# Side-chain swaps in a minibinder against ThiamineS protein

The target was ThiamineS protein from Synergistales.

Target sequence: MYVWVTVRLKGQLCWYDKERRRELTLEATSLTVRTILQKLGIPESELYMATVDGAKTSLDQPLKDGATVELLPAIGGG

Starting binder sequence: DNRIIWQILYVLKDFAAEDKNIKDKKEVERLLKEAERFIKEGKEKETLKTFKRILNLFSEKAADDFFLYMSNVSRSPGAKDILKYLKAPQ

Computed backbone of the complex, before any changes:
């Protein structure tokens, strides 16, 4: 039982990906924005907000299979 | 070392990639490379001038969306000062 999500790394967030991908797929038995940040090595201070399928979401809300998550960075907040 | 400048470069890359009505896509791609080179060389003034040139090649909607987004996500006086410069004519 796996959850599959598409993650879009906006702005400078692709710096945390070795291949500098702006979009990638993650799968796990459960996912939240917080666990996505942990898996990708992105500090929470880098994040301005996240959306799931276009709607603002909290860091701890469980993600549905097939969700598209956009991570929008803060600028000058690091 | 100019973290804010690097952050702005990557936001410009995002908006350029999404702008279906960009005035000159090849020139924007060249200018993005030029801006990156200036950042690596520590040439802040040249970088910011290059950012302005890039923004002038965005569609009107993309440029407006860029400034709206940046106004919402900028958390420091330094970032806000740069945005003021980029928005000013010439």
């Amino acid at each position: 039982m796996y959850v599959w999500v598409t993650v879009r790394l906006k702005g400078q967030l692709c710096w945390y990906d070795k291949e500098r991908r702006r979009e990638l797929t993650l799968e796990a038995t459960s996912l939240t924005v917080r666990t996505i940040l942990q898996k990708l090595g992105i500090p929470e201070s880098e994040l301005y907000m996240a959306t799931v399928d276009g709607a603002k979401t909290s860091l701890d809300q469980p993600l549905k299979d097939g969700a598209t998550v956009e991570l929008l960075p803060a600028i000058g907040g690091g | 070392d100019n973290r804010i400048i690097w952050q702005i470069l990557y936001v410009l890359k995002d908006f350029a990639a999404e702008d279906k009505n960009i005035k000159d896509k090849k020139e924007v791609e060249r200018l993005l490379k030029e801006a990156e080179r200036f950042i690596k060389e520590g040439k802040e003034k040249e970088t910011l001038k290059t950012f302005k040139r890039i923004l002038n090649l965005f569609s009107e909607k993309a440029a407006d969306d860029f400034f709206l987004y940046m106004s919402n996500v900028s958390r420091s006086p330094g970032a806000k000062d740069i945005l003021k410069y980029l928005k000013a004519p010439q």

All structures were modeled, and all binding outcomes were predicted from them rather than measured.

## Helix 1 and the target's glycine-containing loops

The first mutant carried D14→N in binder helix 1, where the aspartate formed a salt bridge with target R22 and a hydrogen bond to the backbone of target G11. Predicted binding was diminished relative to the parent, here the starting design. The mutant could not be placed reliably on the target. Asparagine has nearly the shape of aspartate but no charge, which suggested that the charge mattered beside R22.

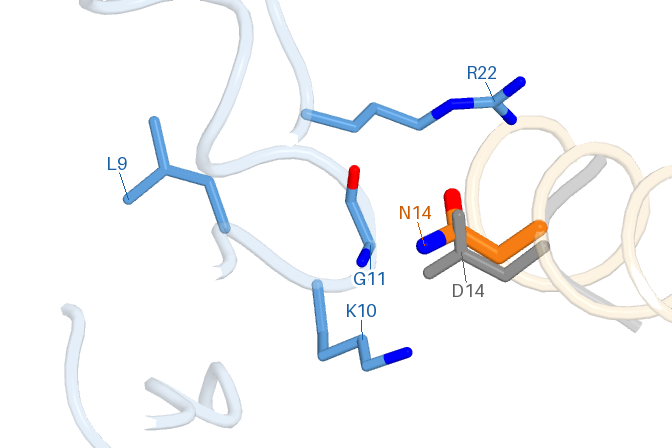
D14→N near target K10, G11 and R22, with the old side chain in gray, the new one in orange and target residues in blue. Each close-up shows one of several predicted models, with close polar atoms joined by dashes; the description keeps to bonds found in a majority of the models.

Q7→T replaced a helix 1 glutamine that lay against target Q12 and I75 and hydrogen-bonded to the backbone of target G76. Taken alone, the swap was predicted to give looser binding than the parent. No dependable binding mode emerged. The short, branched threonine probably could not reach the backbone that the glutamine amide had engaged.

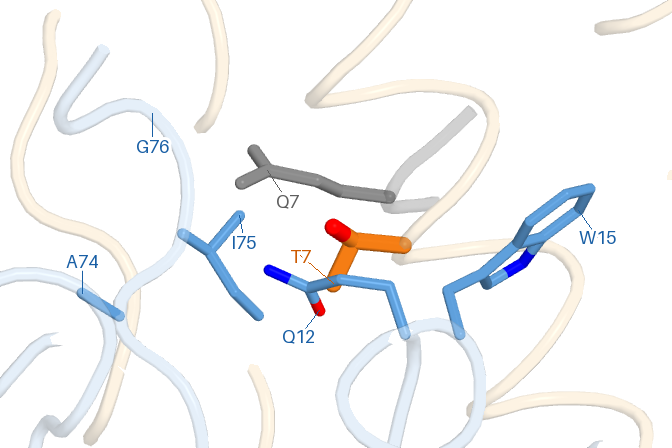
Q7→T near target Q12, W15, I75 and G76.

## Helix 4 and the target surface around Y48

In binder helix 4, V73→A shortened a valine that touched target Y48 and I75 and shared a backbone-to-backbone hydrogen bond with I75. With alanine in place, the binder far outperformed the parent in the predictions and became the new parent.

A73 kept the Y48 contact and the backbone bond but no longer rested against I75. Binder Y69 gained a contact with Y48 and binder A79 with I75, while binder N72 lost its backbone hydrogen bond to Y48. The smaller side chain probably let this part of the binder settle more comfortably against the target.

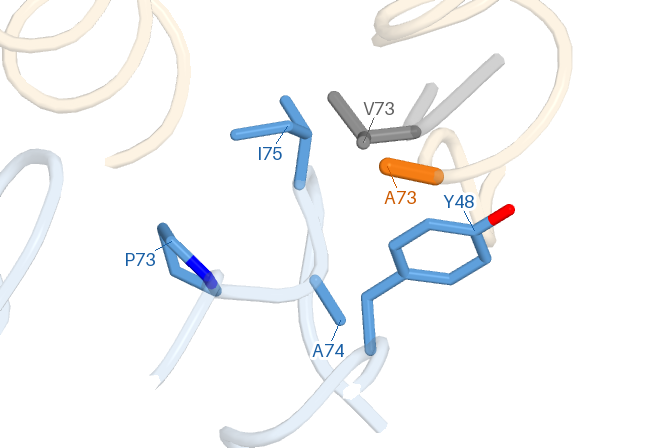
V73→A near target Y48, P73, A74 and I75.

The next swap, A73→R, replaced that alanine, with its Y48 contact and backbone bond to I75. Per the model, it probably impaired recognition of the target severely. The position of the bound mutant was left uncertain. A long, charged side chain was likely hard to accommodate where the two backbones came close enough to hydrogen-bond.

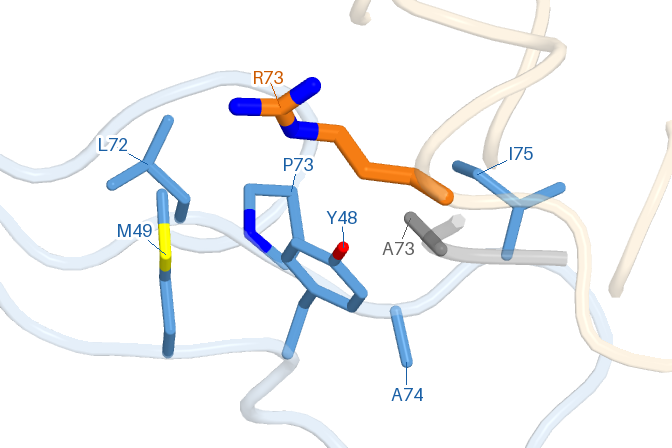
A73→R near target Y48, M49, L72 and I75.

## The target's K10–R22 patch

D14→E lengthened the binder aspartate, which in this parent touched target K10 besides bonding to the G11 backbone and pairing with R22. Modeled binding was diminished. Glutamate kept the K10 contact and formed salt bridges with both K10 and R22, and binder Y69 gained a contact with target P73, but the hydrogen bond to G11 disappeared. Charge alone therefore seemed insufficient, and aspartate's shorter reach apparently suited G11 and R22 together.

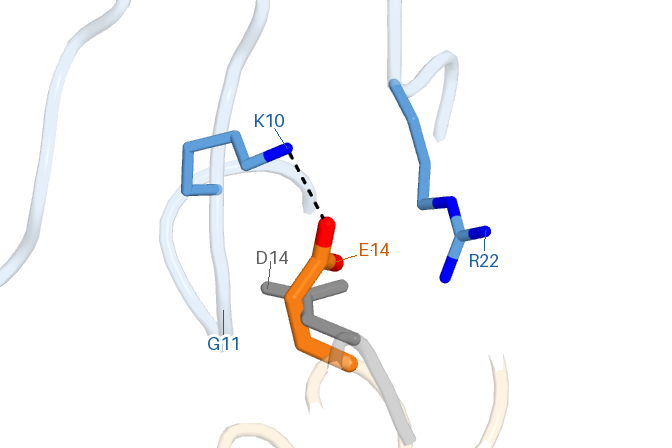
D14→E near target K10, G11 and R22.

## The loop after helix 4

R75→P changed a binder loop residue that touched target A74 and made a backbone-to-backbone hydrogen bond with target I75. This mutant was expected to bind less tightly than the parent. Proline only grazed I75, and the contacts of binder S76 with target G76 and binder A79 with I75 were also lost. Proline has no backbone NH and restricts the chain's geometry, either of which could have disrupted the backbone pairing and shifted the neighboring residues.

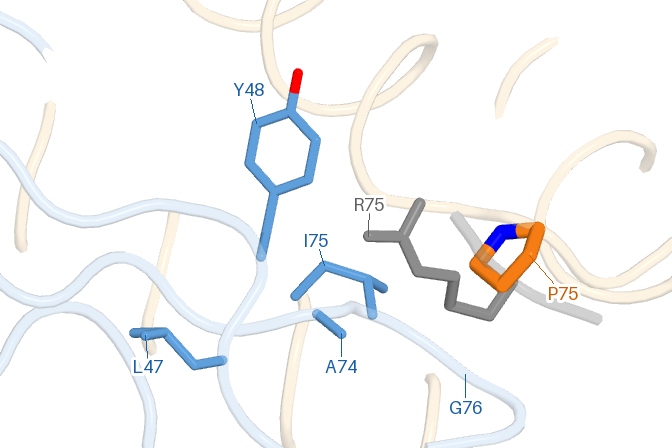
R75→P near target Y48, A74, I75 and G76.

## The N-terminal part of helix 1

W6→M replaced a binder tryptophan that had touched target W15 in the starting design but had no persistent target contact in the parent. With methionine in place, the binder outperformed the parent in the model, and the swap was carried forward alongside V73→A. M6 lay against W15. Its slim, flexible, nonpolar side chain probably adapted to the target's indole ring more readily than another bulky, rigid ring did.

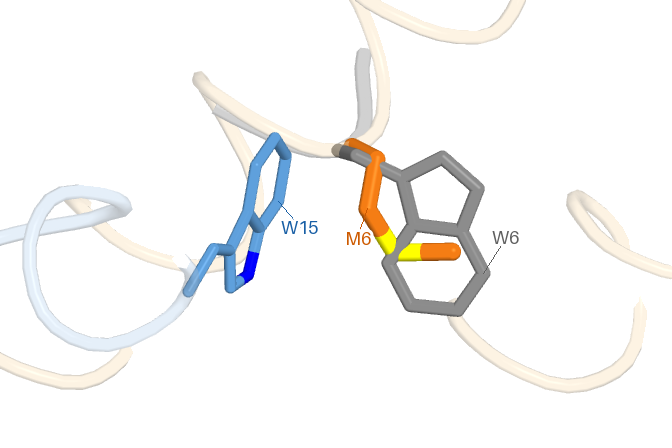
W6→M beside target W15.

The adjacent swap, I5→Q, changed a binder isoleucine that made no lasting contact with the target. Per the model, it probably left recognition intact, and the parent was retained. Glutamine did not engage the target either, consistent with a position that could be polar or nonpolar without affecting the interface.

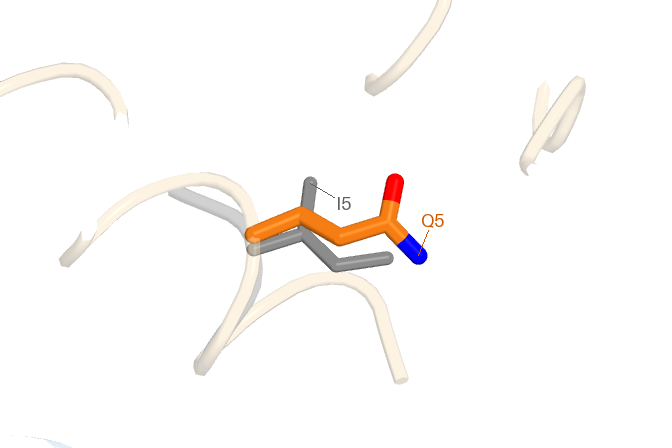
I5→Q, with no target residue close enough to be drawn.

## Helix 1 beside target K10

E18→D shortened a helix 1 glutamate that formed a salt bridge with target K10. Predicted binding was diminished by the swap. D18 had no stable target contact, although binder D14 gained a contact with K10. The contacts alone did not establish the cause; aspartate's low preference for helices may have contributed.

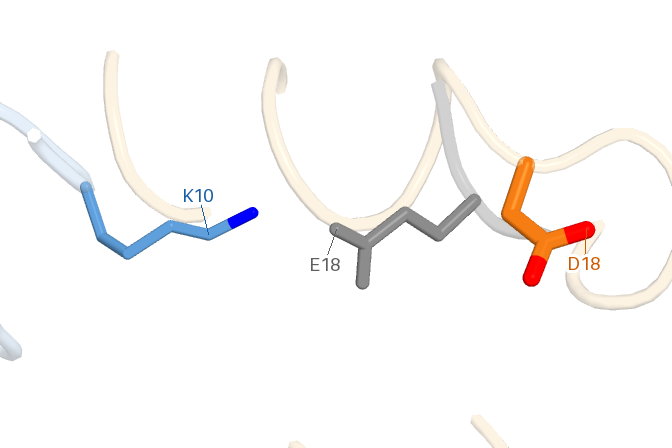
E18→D near target K10.

## Helix 4 against target I75 and Y48

M70→F put an aromatic ring in place of a helix 4 methionine that rested against target I75. Taken alone, this mutant was predicted to bind about as tightly as the parent and was not carried forward. F70 also rested against I75. Either nonpolar side chain seemed adequate to cover the isoleucine, with no evident benefit from the ring.

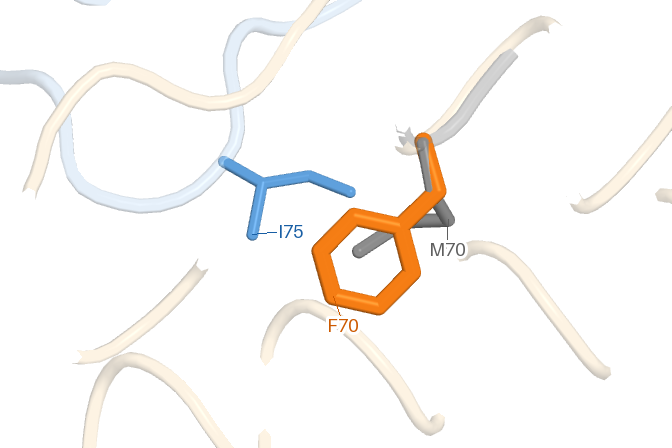
M70→F beside target I75.

A73→W again changed the binder alanine that touched target Y48 and was backbone-bonded to target I75. With tryptophan in place, the binder fell far short of the parent in the predictions. The model offered no trustworthy arrangement of the complex. Since valine, arginine and tryptophan had all fared much worse than alanine, limited space was the likeliest explanation, regardless of side-chain polarity.

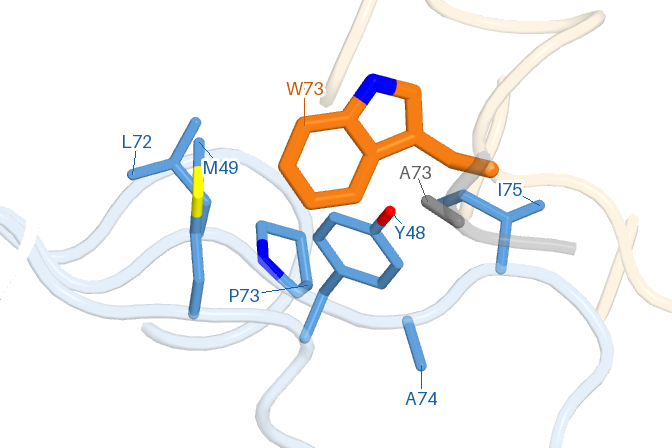
A73→W near target Y48, M49, L72 and I75.

## Helix 1 between target G11 and I75

V11→F enlarged a binder valine that only brushed target G11 and I75. Per the model, the swap probably impaired recognition to a large degree.

F11 pressed against target G11, P73 and I75, and new hydrogen bonds joined binder Y10 to target W15 and binder R75 to the backbone of target L47. However, binder M6 and Q7 both lost contact with W15, and binder A79 lost I75. The ring may have acted as a wedge, making local contacts while displacing the surfaces around it.

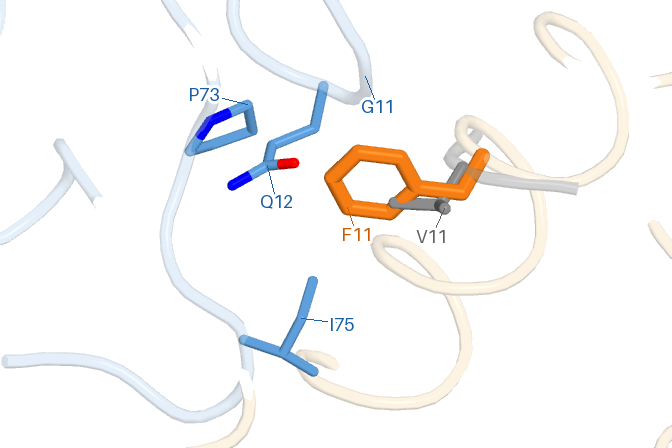
V11→F near target G11, Q12, P73 and I75.

## Positions in helices 4 and 2

N72→H replaced a helix 4 asparagine that lay against target Y48. Modeled binding was essentially unaffected, and the parent stood. Histidine preserved the contact, suggesting that this spot beside the tyrosine accepted a small polar ring as readily as an amide.

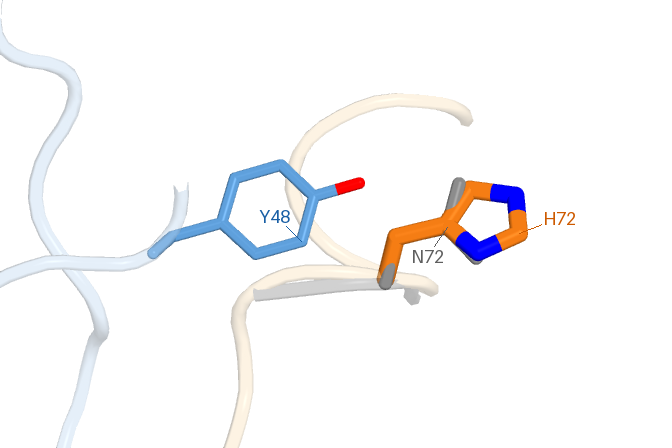
N72→H beside target Y48.

In binder helix 2, E29→D shortened a glutamate with no persistent target contact. The mutant was expected to bind about as tightly as the parent and was not adopted. D29 likewise stayed clear of the target, so the swap presumably preserved the charge while changing little that the target encountered.

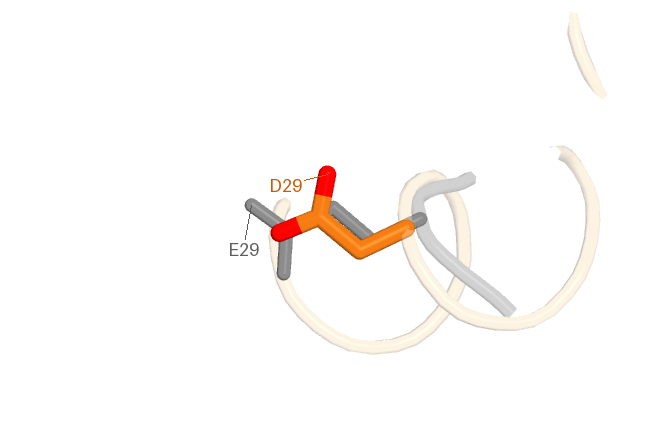
E29→D, with no target residue near enough to be shown.

## Helix 1 opposite target K10 and R22

D14→R reversed the charge of the binder residue that bonded to the target G11 backbone and paired with target R22. With arginine in place, the binder greatly underperformed the parent in the model. It could not be positioned on the target with any certainty. A long, positive side chain near K10 and R22 was probably repelled. Together with the asparagine and glutamate mutants, this suggested that the site required both negative charge and short length.

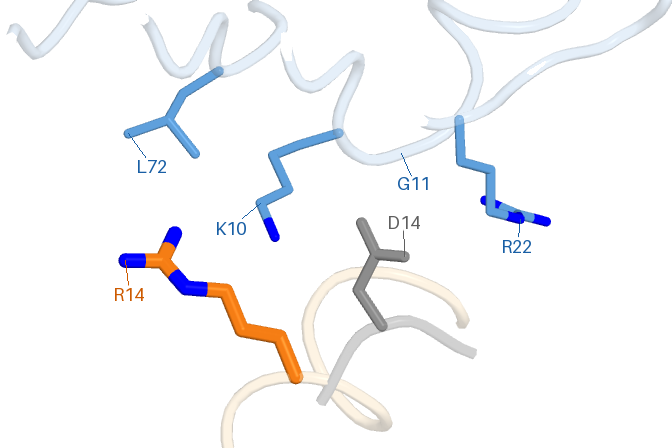
D14→R near target K10, G11, R22 and L72.

E18→Q removed the charge from the binder glutamate that paired with target K10, while preserving its length. Per the model, the swap probably left recognition intact, and the parent was kept. Q18 made only glancing contact with K10, so the salt bridge appeared to contribute little.

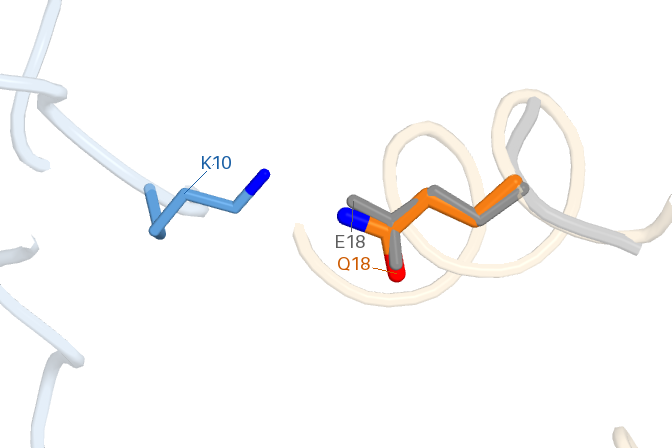
E18→Q near target K10.

E18→A cut the same K10-paired glutamate back to a methyl group. Predicted binding was about unchanged, and the parent again remained. A18 had no lasting target contact, which supported the view that the salt bridge was dispensable. Its loss thus could not by itself explain the aspartate result. Glutamate, glutamine and alanine all favor helices more than aspartate does, a plausible but untested explanation.

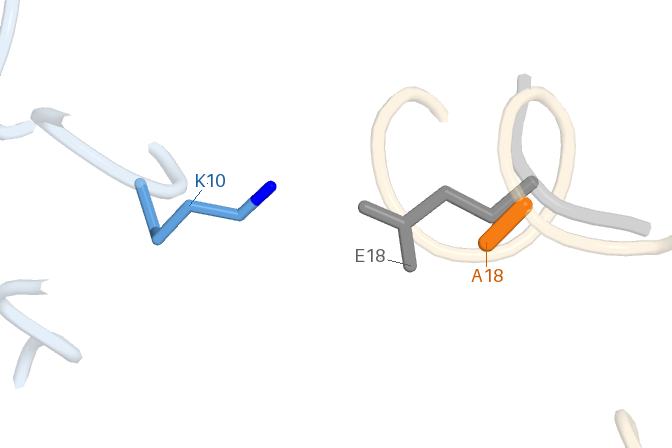
E18→A near target K10.

## The resulting complex

The best design combined V73→A and W6→M. It was predicted to bind far better than the starting design, and its interface was modeled with confidence.

Final binder sequence: DNRIIMQILYVLKDFAAEDKNIKDKKEVERLLKEAERFIKEGKEKETLKTFKRILNLFSEKAADDFFLYMSNASRSPGAKDILKYLKAPQ

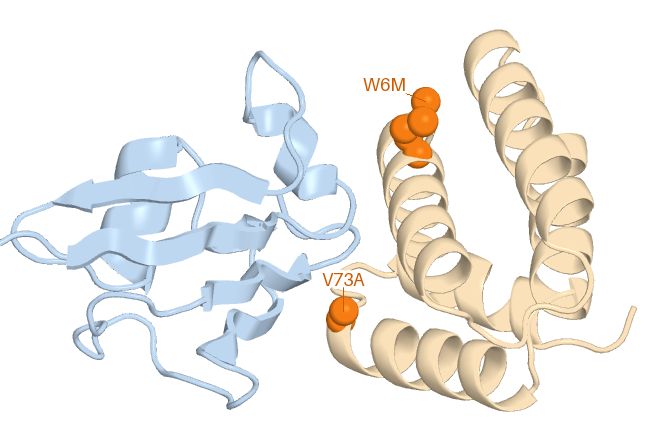
The whole final complex, with the target in pale blue, the binder in pale orange and the side chains that differ from the start, M6 and A73, as orange spheres.

## What the predictions favored for this target

Along binder helix 1, the predictions favored a short acid at position 14 to engage target R22 and the G11 backbone, and glutamine over threonine at position 7 to reach the G76 backbone. Flexible, nonpolar methionine was preferred to tryptophan at position 6, beside target W15. Binder Y10 covered target G11, Q12, C14 and W15, binder R3 paired with target E46, and binder I4 touched target G76, but these positions were not varied.

Around helix 4, the predictions favored a very small side chain at binder position 73, against target Y48, and backbone hydrogen bonds from binder positions 73 and 75 to target I75. Binder Y69, also unvaried, touched Y48 and bonded to the target P73 backbone. There was latitude at binder position 70 for methionine or phenylalanine, at 72 for asparagine or histidine, and at 18 for glutamate, glutamine or alanine. The swaps tried at the noncontacting positions 5 and 29 made little difference.

The predictions argued against bulk at binder positions 11 and 73, proline at 75, aspartate at 18, and a neutral, longer or positive replacement for D14. Overall, they favored a close fit that preserved hydrogen bonds to the target backbone over added salt bridges or larger nonpolar side chains.